# Mutating an antibody against a Flexistipes DUF2325 domain-containing protein

Target: MNVYILGGLKRLEKEYKKVGRKHGCKTRVLNTHCTNCNKCLKDSDAVIFMVDNASHKMVQSAKQTCKKNNIPMIFTDKASVNSLDSLISCMASRKNNPAACSI

Starting antibody, numbered sequentially along each chain: VH: EVKLEESGGGLVQPGRSMKLSCVASGFDFSDVTMNWVRQSPEKGLEWIAQIDGPFDDHETYYSDSVKGRFTISRDDSKSSVYLQMKNLRSEDMGIYYCTWKENHALNWGQGTSVTVSS VL: DVVMTQTPLSLPVSLGDQASISCRSSQSLLVFGRHNDLHWYLQKPGQSPKLLIHRASNRASGVPDRFSGSGSGTDFTLKISRVEAEDLGVYFCSQSKFFSYTFGGGTKLELK

Predicted structure:
């Protein structure tokens, strides 16, 4: 399953991917690699918004696309590898509402 | 028309090496994650290795059964994926498929046969 | 790893029979309450696997409507309403929810 990140730290992208794979997920940082963010968002099963590291315009645009396509949104003010590990662990507990893992 | 054409299989002795190739056509290869899956009588269908596209820095992953012995690689300019197999064992015998994910499921090549026999 | 268990291993039929194949996963394949990442493939003799059904119930392009998939979570079923000679072969279920794709052991659909 695809768990994509908006607003992550570019220097941590390799570590984010390792954490995702540890949990059986594919992760990708959208704000560095996707020229068509709407297409990338529609390919995701959930999106983690690291809100302190993303532009307000990008966050609002992505929220609209996720809402329209019923894609779960998880919000955090943290961008550390450990915080991502904790968030994905929470989501992997098979809760039907992964957005409840927001901090 | 999507095509995945594997090659490089054949008869090999235990402990030897073999390199498989896969040439892709009919789809945009540029940022597609590619896999090798093998089929054997004993274990059935088994995922072996994965390589991500260039936007994910060609990140590679291996099943525990082949880690340290097999190397997946790709050449994006040739739309090609490779599997270098070292120190082959009898349990590596089978048909090796090149695959890619489209519409949440796998598309499969025709397969190349690997026979490991003394 | 997610274990995929198919039953039966062999399914002898006459042409025109209804056929039913079961697939069970050791973990739920339901992704965030929205869809199931369970797929069905047919491997005809001497051929590679071909997609029949993706995400539990969606027929791939060109697949006849006599094929139907159902189920959710851990229990899934493939049905063939009237078996034709071109349907003979080995059927596999597979999951793509968790990284490291896993496959069922196969069900051989064969003539009595």
């Amino acid at each position: 399953m695809n768990v994509y990140i908006l607003g992550g730290l570019k220097r941590l992208e390799k570590e984010y991917k390792k954490v995702g794979r540890k949990h059986g997920c594919k992760t990708r940082v959208l704000n560095t690699h996707c020229t068509n963010c709407n297409k990338c968002l529609k390919d995701s099963d959930a999106v983690i918004f690291m809100v302190d590291n993303a532009s307000h315009k990008m966050v609002q645009s992505a929220k609209q696309t996720c809402k329209k396509n019923n894609i779960p949104m998880i919000f955090t003010d943290k961008a550390s590898v450990n915080s991502l590990d904790s968030l994905i662990s929470c989501m992997a507990s098979r809760k039907n509402n992964p957005a409840a893992c927001s901090i | 028309e999507v095509k995945l054409e594997e090659s490089g299989g054949g008869l090999v002795q235990p402990g030897r090496s073999m390199k498989l190739s896969c040439v892709a056509s009919g789809f945009d290869f540029s940022d597609v994650t590619m896999n090798w899956v093998r089929q054997s009588p004993e274990k059935g269908l088994e995922w072996i290795a994965q390589i991500d596209g260039p936007f994910d820095d060609h990140e590679t992953y291996y099943s525990d059964s082949v880690k340290g012995r097999f190397t997946i690689s790709r050449d994006d300019s040739k739309s090609s994926v490779y599997l270098q197999m070292k120190n082959l064992r009898s349990e590596d015998m089978g048909i090796y498929y090149c695959t890619w994910k489209e519409n949440h499921a796998l598309n499969w090549g025709q397969g190349t046969s690997v026979t490991v026999s003394s | 790893d997610v274990v995929m268990t198919q039953t039966p291993l062999s399914l002898p039929v006459s042409l025109g029979d209804q056929a039913s194949i079961s697939c069970r996963s050791s973990q739920s394949l339901l992704v965030f309450g929205r869809h199931n990442d369970l797929h069905w493939y047919l491997q005809k003799p001497g051929q590679s696997p071909k997609l029949l059904i993706h995400r539990a119930s969606n027929r791939a392009s060109g697949v006849p409507d006599r094929f139907s998939g159902s189920g959710s979570g851990t229990d899934f079923t493939l049905k063939i309403s009237r078996v034709e000679a071109e349907d003979l072969g080995v059927y596999f279920c597979s999951q793509s929810k968790f990284f490291s794709y896993t496959f069922g052991g196969g069900t051989k659909l064969e003539l009595k």

All structures and effects on binding here are a model's plausible predictions, not measurements.

## Heavy D56->Y/E59->W, light F99->Q

Problem: What happens when two acids turn aromatic and a ring turns polar?

Solution: Predicted binding is weaker. The pose shifts, and although both new rings pack on target K17, heavy 56 loses its salt bridges to target K17 and R28. Light 99 lets go of target R21 and G24.

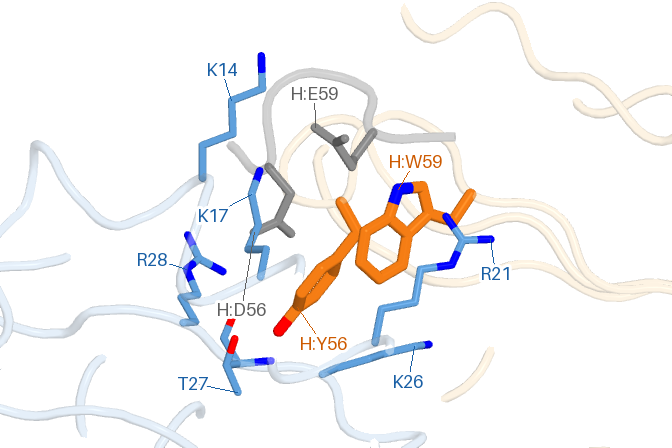
Heavy D56->Y/E59->W near target K17, R21 and R28, with old side chains gray, new ones orange and target residues blue. These views use one predicted model apiece and draw its polar contacts as dashes; the description keeps to bonds found in a majority of the models.

## Heavy D56->S, light R34->E

Problem: How does serine fare alongside a charge reversal?

Solution: The pair is predicted to destabilize the complex. The antibody moves, and heavy S56 trades its salt bridges for a backbone hydrogen bond to target K17. Light E34 loses arginine's bond to the target N70 backbone.

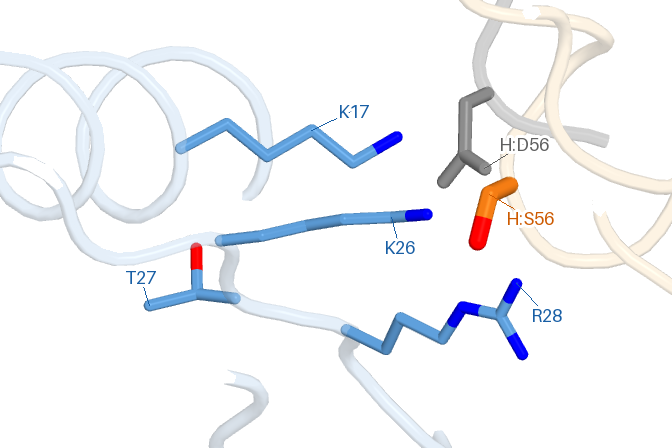
Heavy D56->S beside target K17 and R28.

## Light H35->N/F99->L

Problem: What does replacing two rings do?

Solution: Predicted binding is stronger, making this the incumbent. In a new pose, light 35 switches its hydrogen bonding from target D45 to N70, while light L99 finds no lasting contact. Either mutation could be responsible.

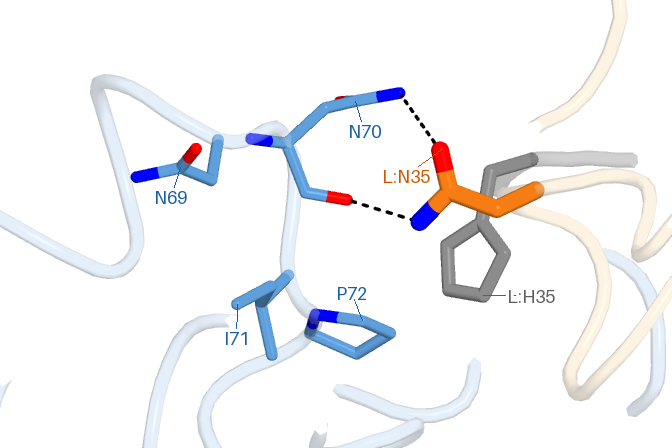
Light H35->N near target N70, with the old antibody overlaid on the new pose.

## Heavy G53->R, light L99->Y

Problem: How are two larger side chains received?

Solution: They are predicted to stabilize the complex, and both carry forward. As the pose shifts, two idle positions engage. Heavy R53, in CDR-H2, hydrogen-bonds to target Y4 and the K39 and C40 backbone. Light Y99, in CDR-L3, lies against target R21, G24, C25 and K26, bonding backbone to backbone with G24.

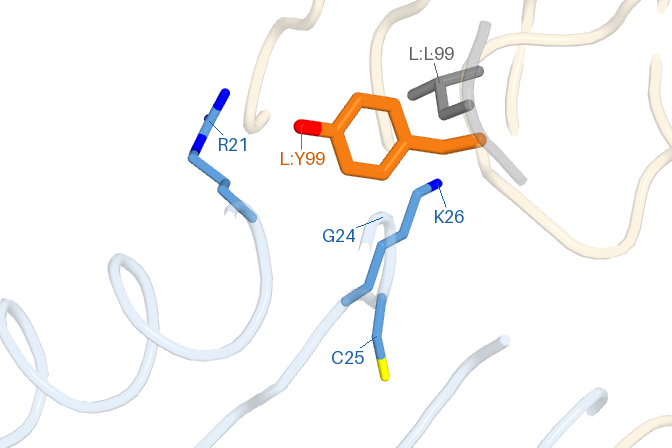
Light L99->Y among target R21 and G24 to K26, with the old antibody overlaid on the new pose.

## Heavy D57->G, light F98->G/Y99->F

Problem: What comes of trimming three side chains?

Solution: The candidate has weaker predicted binding. Heavy G57 cannot salt-bridge to target K17, and light G98 only grazes target M1 and G24, where phenylalanine rested. Light F99 keeps tyrosine's packing but loses the backbone bond.

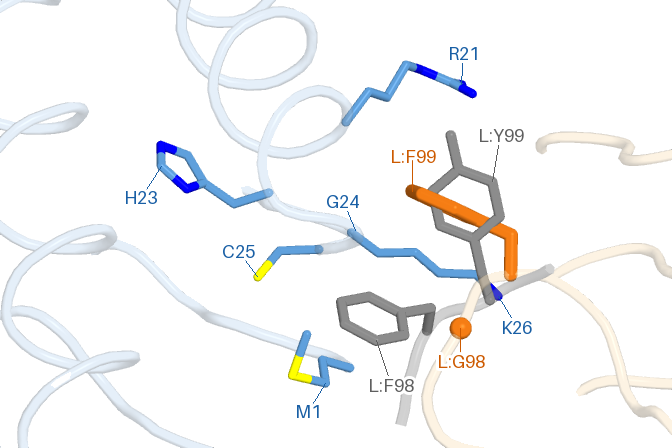
Light F98->G/Y99->F near target M1, R21 and G24.

## Heavy K101->T

Problem: Does this CDR-H3 lysine matter?

Solution: Predicted binding is essentially unchanged, so the incumbent stays. Lysine only brushes target N2 and threonine makes no steady contact, so little seems at stake.

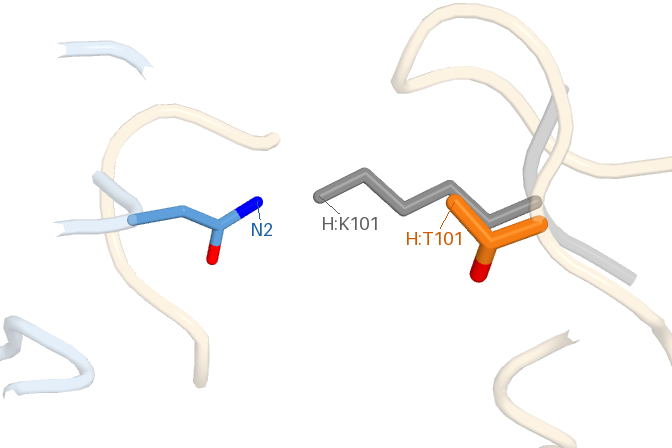
Heavy K101->T near target N2.

## Heavy R53->M/H104->F

Problem: Can nonpolar side chains replace polar ones?

Solution: The swap is predicted to destabilize the complex. Heavy F104 extends histidine's packing from target D43 to S44 and D45, but heavy M53 loses arginine's hydrogen bonds. Methionine's lack of a side-chain donor is a plausible cause.

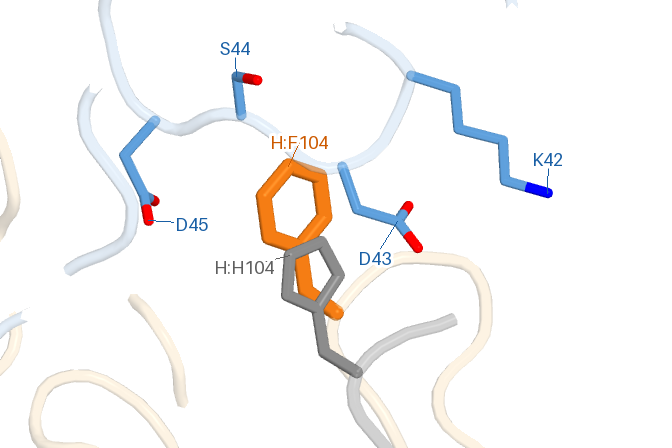
Heavy H104->F beside target D43, S44 and D45.

## Light R34->Q

Problem: What if this CDR-L1 residue goes neutral?

Solution: Predicted binding strengthens, and the candidate becomes the incumbent. Glutamine still rests on target P72 but drops the bond to the N70 backbone. These contacts do not explain the gain, though new packing elsewhere, including heavy F55 on target N31, may contribute.

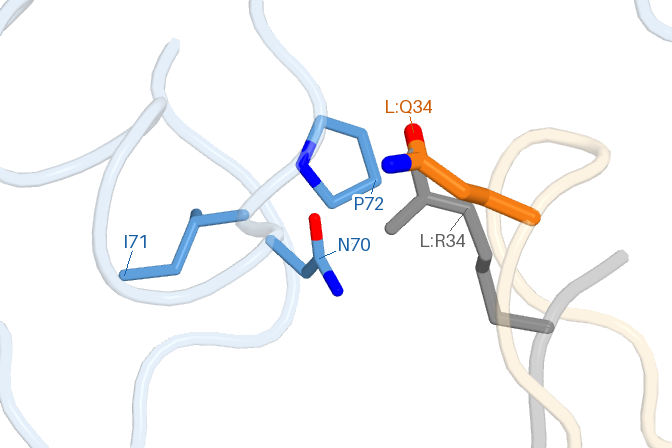
Light R34->Q beside target N70 and P72.

## Heavy D52->W

Problem: How does a large ring compare with this CDR-H2 acid?

Solution: Predicted binding is far weaker. Salt bridges to target K26 and R28 give way to packing on N2 and K26. The antibody shifts, suggesting that tryptophan is too bulky for this polar site.

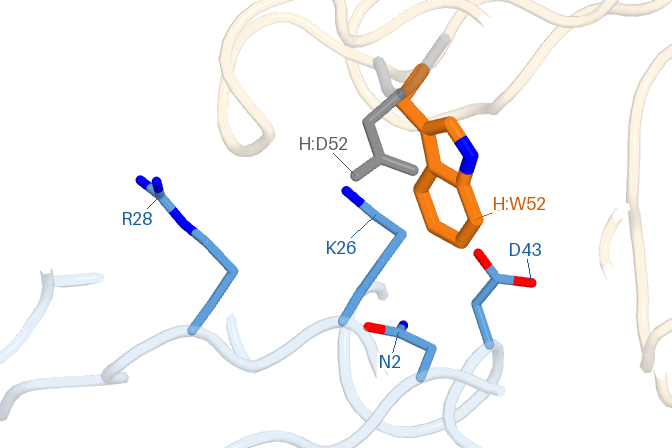
Heavy D52->W among target N2, K26 and R28.

## Light G33->N/Q34->R/Y99->D

Problem: What do three polar substitutions bring?

Solution: They are predicted to destabilize the complex greatly. In an altered pose, light N33 and R34 gain hydrogen bonds to target N96 and N70, respectively. Light D99, however, loses tyrosine's hold on target G24 to K26. Returning to arginine at 34 may also cost something.

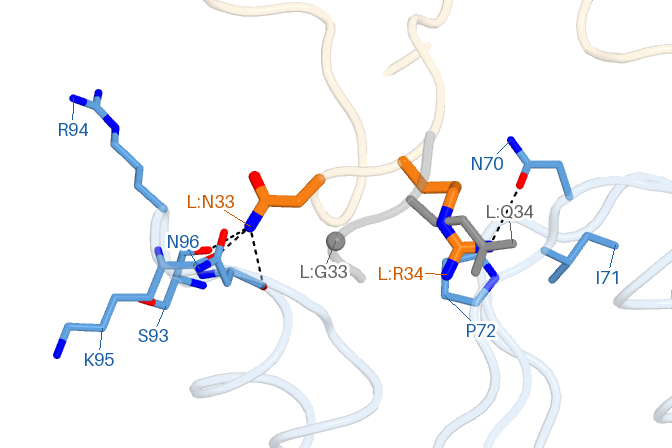
Light G33->N/Q34->R near target N70, P72 and N96.

## Heavy V32->F

Problem: How does a ring fare at the interface's edge?

Solution: Predicted binding weakens. Valine only skims target K42, and phenylalanine finds no steady partner. The pose moves and neighboring heavy D31 loses its bonds to K42, so the added bulk may disturb CDR-H1.

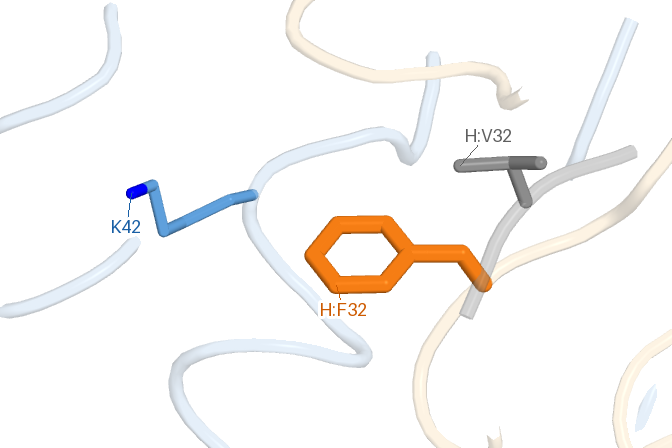
Heavy V32->F near target K42.

## Heavy D31->E, light Q27->W/L30->Y

Problem: What about a longer acid and two CDR-L1 aromatics?

Solution: Together they are predicted to stabilize the complex, giving a new incumbent. Light W27 extends glutamine's packing on target R94 to S93, and light Y30 adds packing on target P98. Heavy E31 stays against target K39 but releases K42. The broad rings may suit this end of the target, though neither is tested alone.

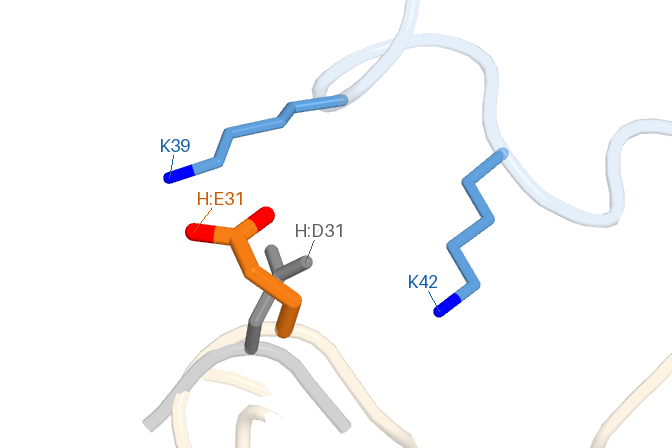
Heavy D31->E beside target K39 and K42.

## Heavy D52->Q

Problem: Does this position need its charge?

Solution: Predicted binding holds about level, and the incumbent remains. A hydrogen bond to target R28 replaces the salt bridges to K26 and R28. Given the tryptophan result, modest size and polarity seem to matter more than charge.

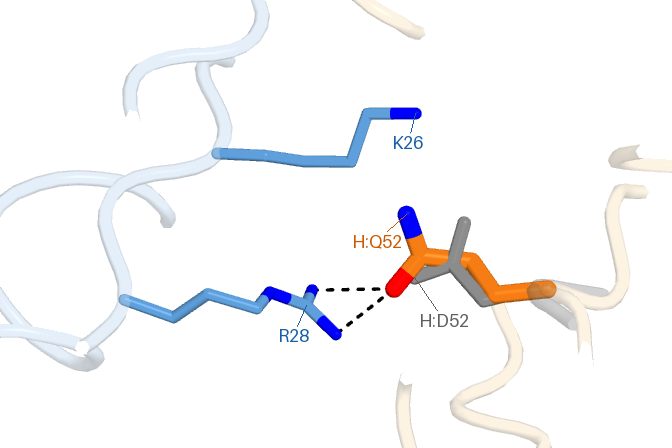
Heavy D52->Q beside target K26 and R28.

## Heavy D28->W

Problem: What does tryptophan do in place of this CDR-H1 acid?

Solution: Predicted stability hardly moves, so the incumbent stands. The salt bridge to target K39 becomes a glancing contact. That bridge may be worth little, as is common when water competes for the charges.

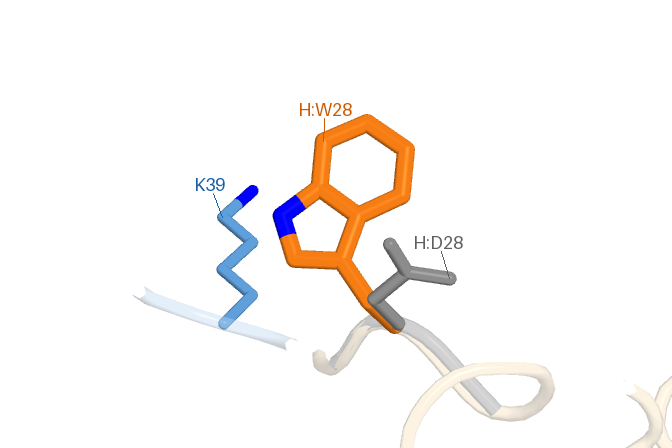
Heavy D28->W near target K39.

## Light Y30->I/Y99->G

Problem: What follows from replacing two tyrosines?

Solution: Predicted binding is much weaker. The model no longer places the antibody reliably, so new contacts cannot be read. The tyrosines cover target P98 and G24 to K26 in the incumbent, and at least one appears important.

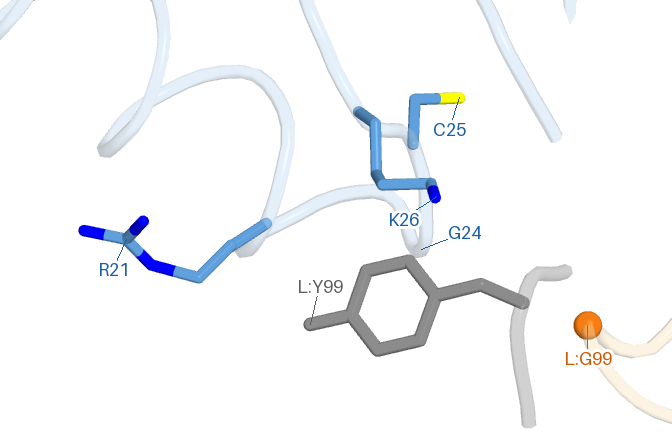
Light Y99->G with target R21 and G24 to K26.

## Light R55->Y

Problem: Can tyrosine stand in for this CDR-L2 arginine?

Solution: The mutation is predicted to destabilize the complex. The salt bridge to target D45 becomes a neutral hydrogen bond, suggesting that this acid prefers a positive partner.

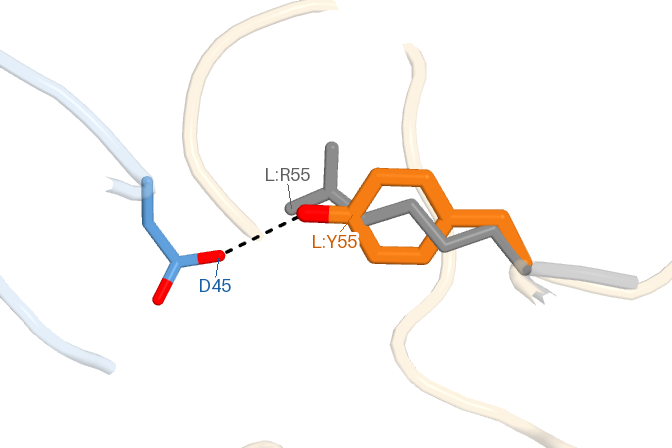
Light R55->Y beside target D45.

## Heavy V32->D, light F32->W/K97->H

Problem: How do an added acid and two ring substitutions combine?

Solution: Predicted binding falls sharply. Light F32 nestles among target M1, V3, A46, P72, I74, L87 and M91. Tryptophan keeps only P72 and M91 of these and reaches toward P98, perhaps too large to fit. Light H97 loses packing on target M1 and a bond to the M91 backbone. Heavy D32 salt-bridges to target K42 but sits near the like-charged D43.

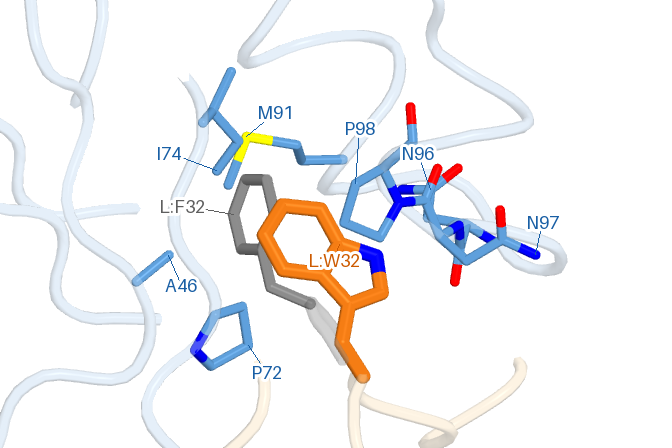
Light F32->W among target P72, I74, M91 and P98.

## What this target wants

The best design carries heavy D31->E/G53->R and light Q27->W/L30->Y/R34->Q/H35->N/F99->Y. Its predicted binding is far stronger than the starting antibody's, with a confidently modelled interface.

Final antibody: VH: EVKLEESGGGLVQPGRSMKLSCVASGFDFSEVTMNWVRQSPEKGLEWIAQIDRPFDDHETYYSDSVKGRFTISRDDSKSSVYLQMKNLRSEDMGIYYCTWKENHALNWGQGTSVTVSS VL: DVVMTQTPLSLPVSLGDQASISCRSSWSLYVFGQNNDLHWYLQKPGQSPKLLIHRASNRASGVPDRFSGSGSGTDFTLKISRVEAEDLGVYFCSQSKFYSYTFGGGTKLELK

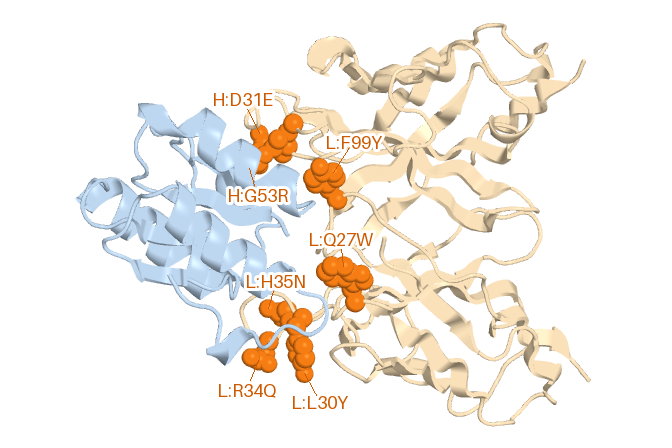
The final complex, with the target pale blue, the antibody pale orange and mutated side chains as orange spheres.

On the light chain, the predictions favor aromatic packing: F32 in the hydrophobic patch around target V3, I74 and L87, F98 and Y99 by target G24 and C25, and W27 and Y30 along target S93 to P98. Most of this evidence comes from combined mutations. Single mutations support neutral Q34 beside target P72 and positive R55 opposite target D45.

On the heavy chain, they favor polar partners. R53 donates hydrogen bonds to target Y4 and the K39 and C40 backbone, while D56, D57 and E59 meet the basic face formed by target K17, R21 and R28. Heavy 52 accepts aspartate or glutamine, and heavy 28 and 101 each tolerate the substitution tried.

The predictions argue against bulky rings at heavy 32 and 52. More tentatively, they discourage enlarging light F32, stripping the light-chain aromatics, or removing heavy R53 and the acids near it at 56, 57 and 59.